Mutations in an antibody Fv modelled against nitrogen regulatory protein P-II

The target was nitrogen regulatory protein P-II from the Terrabacteria group: MKKIEAIIRPIRLEIVKAALADAGITGMTASDVRGSGRPNEERSPFFRGSEYIIYLSPKLKLEVVVRDEDVDLAIEVILENARTGEEGDGKIFVLPIAGAERIRTGETGDAVL

The starting Fv, numbered sequentially along each chain, with its residues marked VH or VL to distinguish them from the target's, was: VH: QVQLVQSGAEVKKPGSSVKVSCKASGGSIGTNPISWVRQAPGQGLEWMGWIWHSFGLENYAQKFQGRVIITADESSNTAYMELNSLKSEDTAVYYCAKTLGYDPDSGSRSYIGILEIWGQGTMVTVSS VL: DIVLTQTPLSLPVSLGDQASISCRSSQSVPPSNDYYAPHWYLQKPGQSPKLLIYKTSNRYSGVPDRFSGSGSGTDFTLKISRVEAEDLGVYFCSQRSRGGRVTFGAGTKLELK

All structures and effects on binding described here were computed, and none was measured.

Round 1 combined VH Leu57 to His, VH Arg109 to Tyr, VL Asn33 to Asp and VL Tyr35 to Arg. The net result was poorer predicted binding, so the starting design remained the parent. VH His57 still lay against Val71, VH Tyr109 gained packing on Leu79, Glu80 and Arg83, and VL Asp33 lost a marginal contact with Asp22 and Ala23. In CDR-L1, VL Tyr35 had covered Leu73, Glu76, Val77 and Glu80. Arginine kept Leu73 and formed salt bridges with both glutamates but left Val77, while VH Trp52 lost Glu76 and Leu79. The new charge pairs may not have repaid the lost aromatic packing.

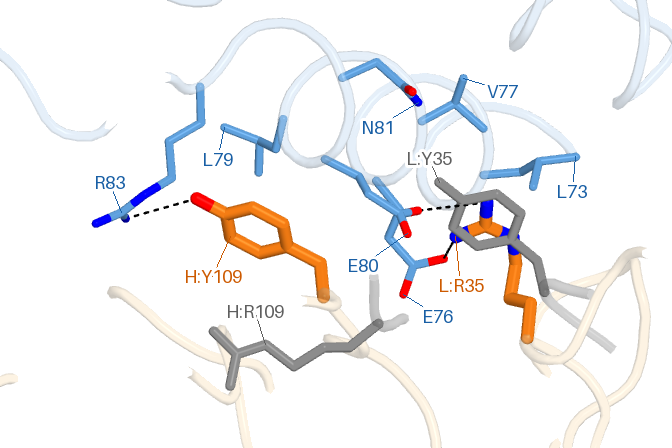
VL Tyr35 to Arg and VH Arg109 to Tyr near Leu73, Glu76, Glu80 and Arg83, with old side chains gray, new ones orange and target residues blue. The close-ups each come from a single predicted structure, whose polar contacts are dashed; the discussion ignores those that don't recur across predictions.

Round 2 introduced VH Pro33 to Arg, VH Gly101 to Tyr, VH Pro104 to Gly and VL Gly100 to Ser. Together they were predicted to raise binding, and the variant became the parent. None of the original residues had engaged the target firmly. VH Arg33, in CDR-H1, now formed salt bridges with Asp72 and Glu76, acids one helical turn apart, and VL Ser100 hydrogen-bonded to Asp72. In CDR-H3, VH Tyr101 packed on Arg83 and VH Gly104 grazed it. These pairings were chemically complementary, but the pose also shifted, and no single mutation could be credited.

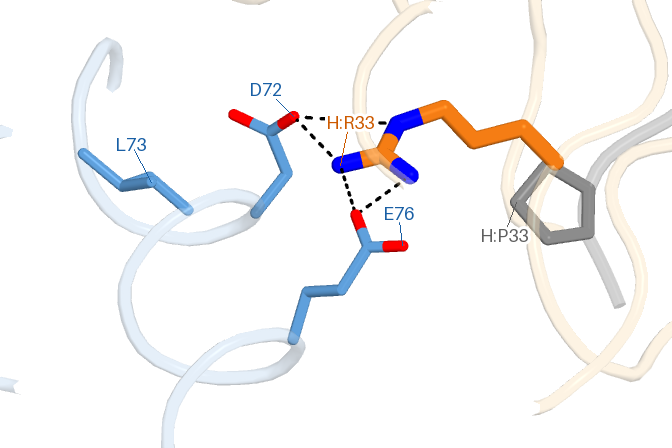
VH Pro33 to Arg with target Asp72, Leu73 and Glu76.

In round 3, the sequence containing VH Thr99 to Asn was predicted to bind more tightly and was carried forward. The threonine, at the base of CDR-H3, had only brushed Glu76, and asparagine made no stable contact. Elsewhere, VH Ile112 gained packing on Leu79, VL Asn33 settled against Asp22, and VL Tyr35 recovered a hydrogen bond to Glu80 lost in round 2. The benefit was probably indirect, through the seating of the loops.

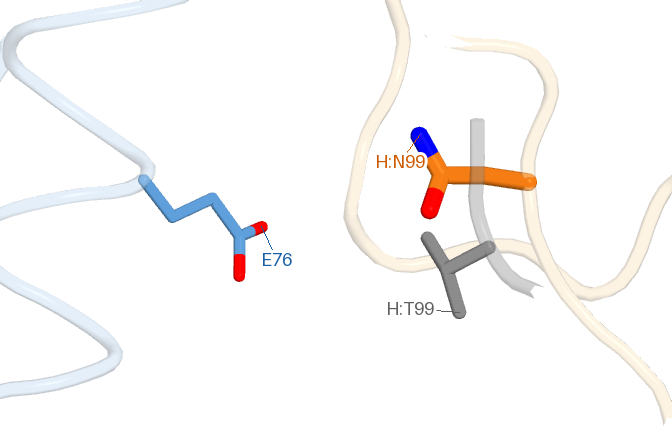
VH Thr99 to Asn with target Glu76.

Round 4 changed the adjacent VH Leu100 to Val. Compared with the parent, this variant ranked higher for predicted binding and replaced it. Neither side chain held a contact with the target, and the only difference was that VL Asn33 stopped packing on Asp22. The contacts did not explain the gain.

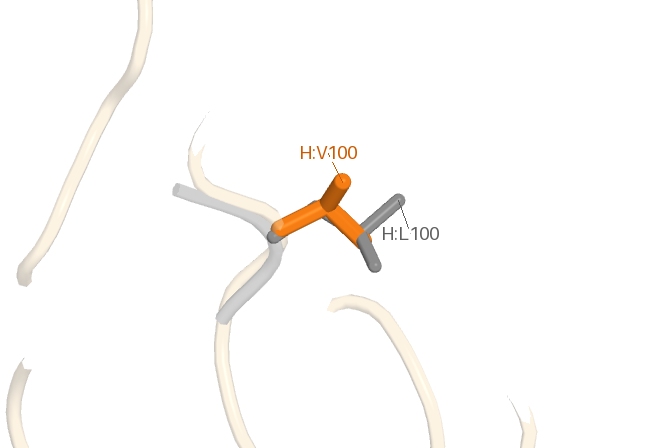
VH Leu100 to Val, with no target residue close enough to draw.

In round 5, VH Gly113 to Asp gave a complex predicted to be looser than the parent's, and it was dropped. The backbone of this CDR-H3 glycine had hydrogen-bonded to Glu76, whereas aspartate placed a negative charge beside that acid. Despite some new packing elsewhere, VH Tyr101 and VH Tyr102 lost Arg83, and VH Ile112 lost Glu76. Repulsion may have contributed, as may the addition of any side chain here.

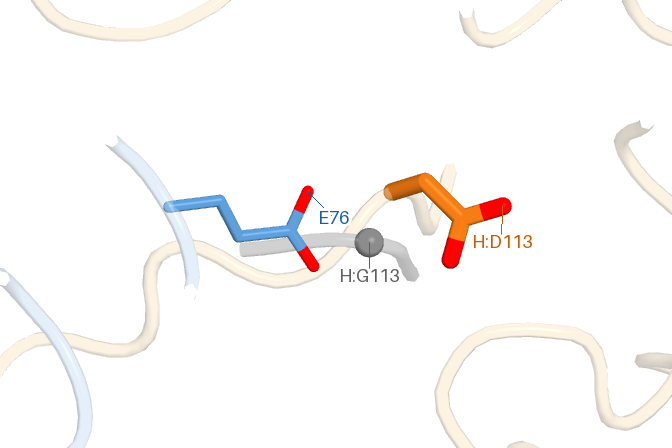
VH Gly113 to Asp with target Glu76.

Round 6 tested VH Phe55 to Trp. All told, the variant was expected to bind more weakly and was not kept. Both rings, in CDR-H2, packed on the hydrophobic patch of Ile75, Ile92 and Val94, where the helix meets a strand. The larger indole reached no new partner, and the backbone hydrogen bonds from VH Tyr102 to Arg83 and from VH Gly113 to Glu76 disappeared. Its bulk may have displaced CDR-H3 indirectly.

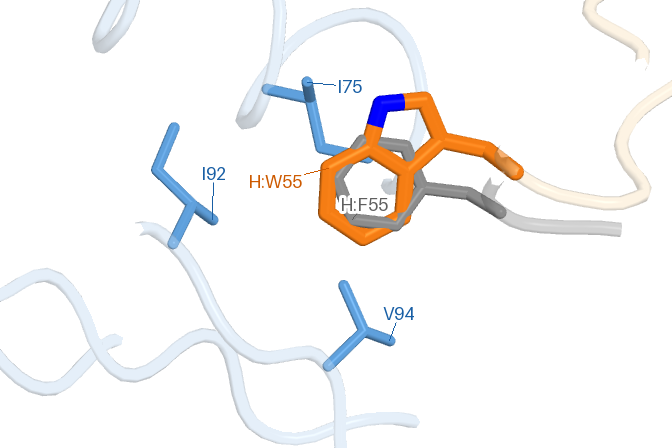
VH Phe55 to Trp with target Ile75, Ile92 and Val94.

For round 7, VH Ser106 to Thr, the outcome was essentially unaffected predicted binding, and the parent stood. Neither residue at this CDR-H3 position made a lasting contact, so the extra methyl group apparently had nothing to pack against.

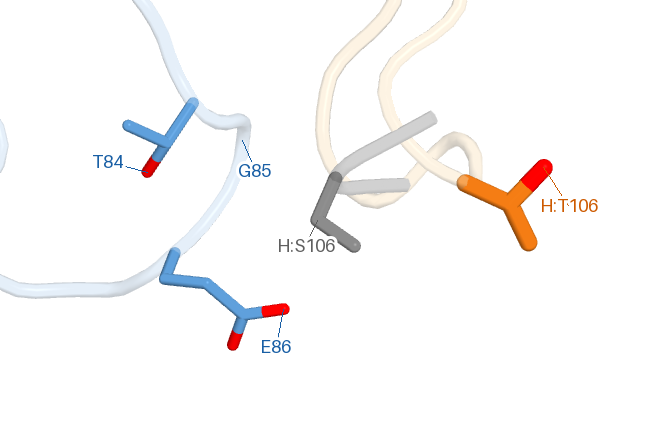
VH Ser106 to Thr with target Thr84, Gly85 and Glu86.

Introducing VH Tyr101 to Arg in round 8 lowered predicted binding, and the tyrosine was retained. Its ring had packed on Arg83, while arginine only grazed Leu79, and the bond from VH Gly113 to Glu76 was also lost. An aromatic face can lie favorably against an arginine, whereas a second positive charge was presumably a poor partner for this part of the target.

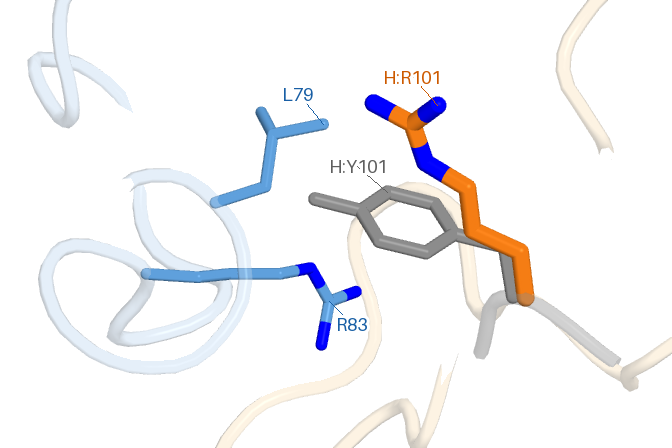
VH Tyr101 to Arg with target Leu79 and Arg83.

Round 9 combined VH Trp50 to Arg, VH Gly104 to His, VH Tyr111 to Asp and VL Ser100 to Arg. This sequence was predicted to bind far more loosely and was discarded. VH Arg50 traded packing on Asp72 for a salt bridge. VL Arg100 replaced the serine's hydrogen bond with another salt bridge to Asp72 and also reached Asp68 and Glu69. However, VH Arg33 lost both of its own salt bridges, suggesting that three arginines were too many for this site. VH Asp111 gained a backbone bond to Glu76 but brought like charge close to it, and VH His104 made no stable contact.

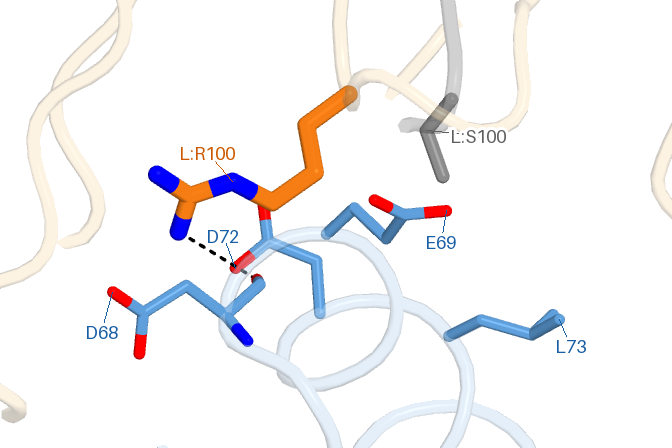
VL Ser100 to Arg with target Asp68, Glu69, Asp72 and Leu73.

Round 10 comprised VH Tyr102 to Phe, VH Ile112 to Trp, VL Tyr35 to Pro and VL Arg98 to Trp. Set against the parent, the variant ranked far lower for predicted binding and was rejected. VH Phe102 lacked the backbone bond to Arg83, and VH Trp112 kept Glu76 and Leu79 but lost Glu80. VL Pro35 still touched Ala23 and Leu73 but gave up Val77 and the hydrogen bonds to Glu80 and Asn81. VL Trp98 packed on Glu69 without the arginine's salt bridges to Glu69 and Asp70. Every mutated position lost polar contacts, which probably outweighed relief of the like-charge approach between VL Arg98 and Arg67.

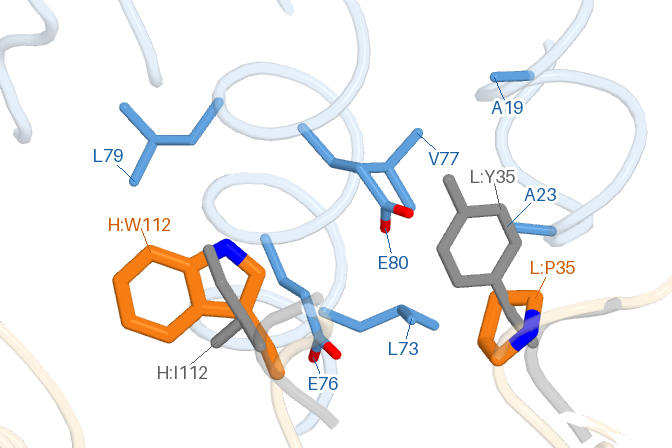
VL Tyr35 to Pro and VH Ile112 to Trp with target Ala23, Leu73, Glu76, Val77, Leu79 and Glu80.

In round 11, VL Ser32 to Val was all but indistinguishable from the parent in predicted binding and was not adopted. Both residues merely skimmed Asp22 from CDR-L1, and added packing of VL Tyr35 on Glu76 made no evident difference.

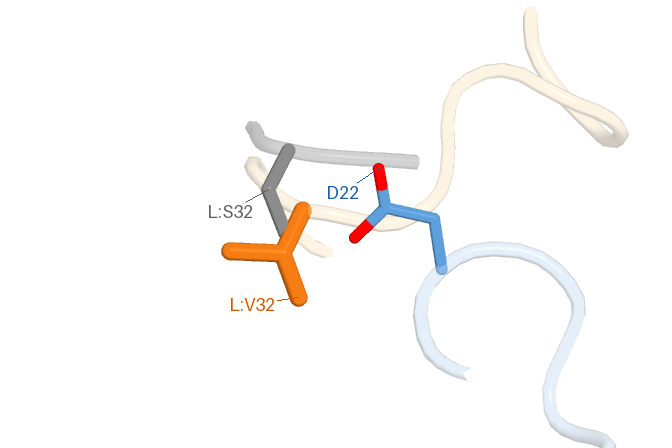
VL Ser32 to Val with target Asp22.

Round 12 changed VH Gly113 to Arg. Overall, this variant was predicted to bind more weakly, leaving the parent in place. Arginine formed no salt bridge with Glu76, and the glycine's backbone bond was lost. VH Ile112 came away from Glu76 and Leu79, and VH Tyr102 lost its bond to Arg83, although VL gained some contacts. Since both charges had fared worse here, the position probably depended on glycine's small size or backbone freedom.

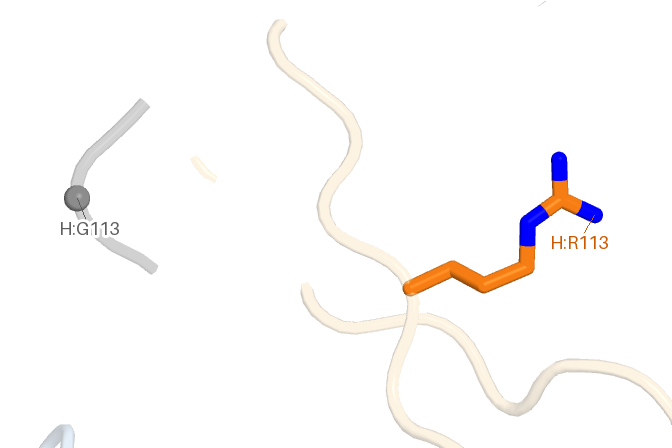
VH Gly113 to Arg, with the old binder laid onto the new pose and no target residue close enough to draw.

Round 13 joined VH Gly30 to Ser, VH Tyr101 to Gly, VH Ser106 to Asp and VL Tyr36 to Asn. The upshot was poorer predicted binding, and the set was dropped. VH positions 30 and 106 had no stable contacts before or after. Removing the tyrosines cost packing on Arg83 and Leu73, respectively, and VH Ile112 lost its hold on Leu79 and its backbone bond to Glu80. VH Tyr102 now packed on Arg83 instead of hydrogen-bonding to it. The missing rings were the likeliest cause.

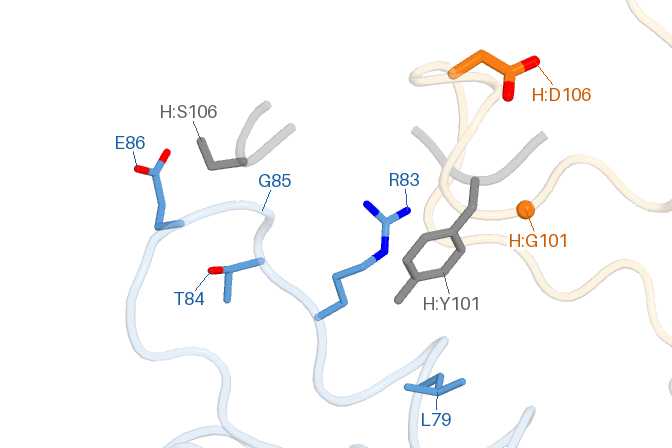
VH Tyr101 to Gly and VH Ser106 to Asp with target Leu79, Arg83, Thr84, Gly85 and Glu86.

Round 14 introduced VH Tyr101 to Leu, VH Tyr102 to Ser, VH Asp103 to Phe and VL Tyr36 to Leu. These were expected to lower binding and were not retained. VH Leu101 still packed on Arg83, and VH Phe103 covered Arg83, Thr84 and Gly85, where aspartate had made only a glancing contact. However, VH Ser102 lost the backbone bond to Arg83, and VL Leu36 did not reach Leu73. The added packing apparently failed to offset these losses.

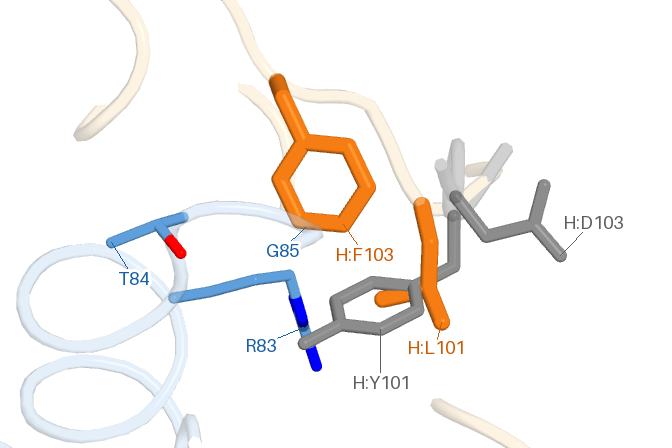
VH Asp103 to Phe and VH Tyr101 to Leu with target Arg83, Thr84 and Gly85, the old binder laid onto the new pose.

The best design was that of round 4, which had a confidently modelled interface and was predicted to bind far better than the start. It carried VH Pro33 to Arg, VH Thr99 to Asn, VH Leu100 to Val, VH Gly101 to Tyr, VH Pro104 to Gly and VL Gly100 to Ser: VH: QVQLVQSGAEVKKPGSSVKVSCKASGGSIGTNRISWVRQAPGQGLEWMGWIWHSFGLENYAQKFQGRVIITADESSNTAYMELNSLKSEDTAVYYCAKNVYYDGDSGSRSYIGILEIWGQGTMVTVSS VL: DIVLTQTPLSLPVSLGDQASISCRSSQSVPPSNDYYAPHWYLQKPGQSPKLLIYKTSNRYSGVPDRFSGSGSGTDFTLKISRVEAEDLGVYFCSQRSRGSRVTFGAGTKLELK

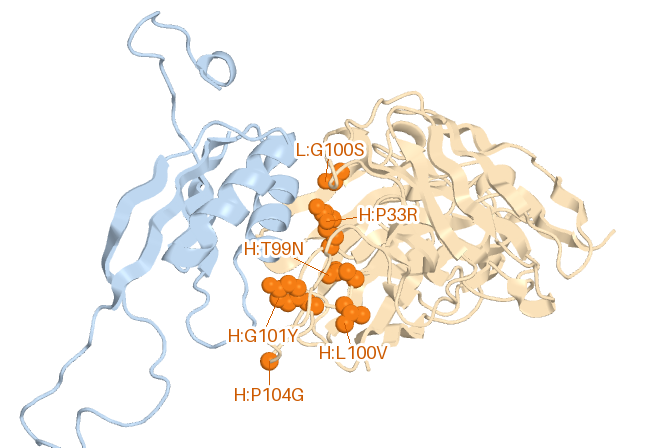
The whole final complex, with the target pale blue, the binder pale orange and side chains differing from the start as orange spheres.

The predictions favored a binder that met the target's acidic helix with well-spaced positive charges and hydrogen-bond donors: VH Arg33 at Asp72 and Glu76, VL Arg96 at Glu76, VL Lys55 at Glu80, VL Arg98 at Glu69 and Asp70, and VL Ser100 at Asp72. Nonpolar packing came from VH Trp50, VH Trp52 and VH Ile112 along the helix, VH Phe55 on Ile75, Ile92 and Val94, and VL Tyr35 and VL Tyr36 around Leu73. Single mutations supported phenylalanine over tryptophan at VH 55, tyrosine over arginine at VH 101 facing Arg83, glycine at VH 113, and asparagine and valine at VH 99 and 100. Less directly, the combined mutations argued against crowding arginines around Asp72, placing acids beside Glu76, and replacing the contacting tyrosines.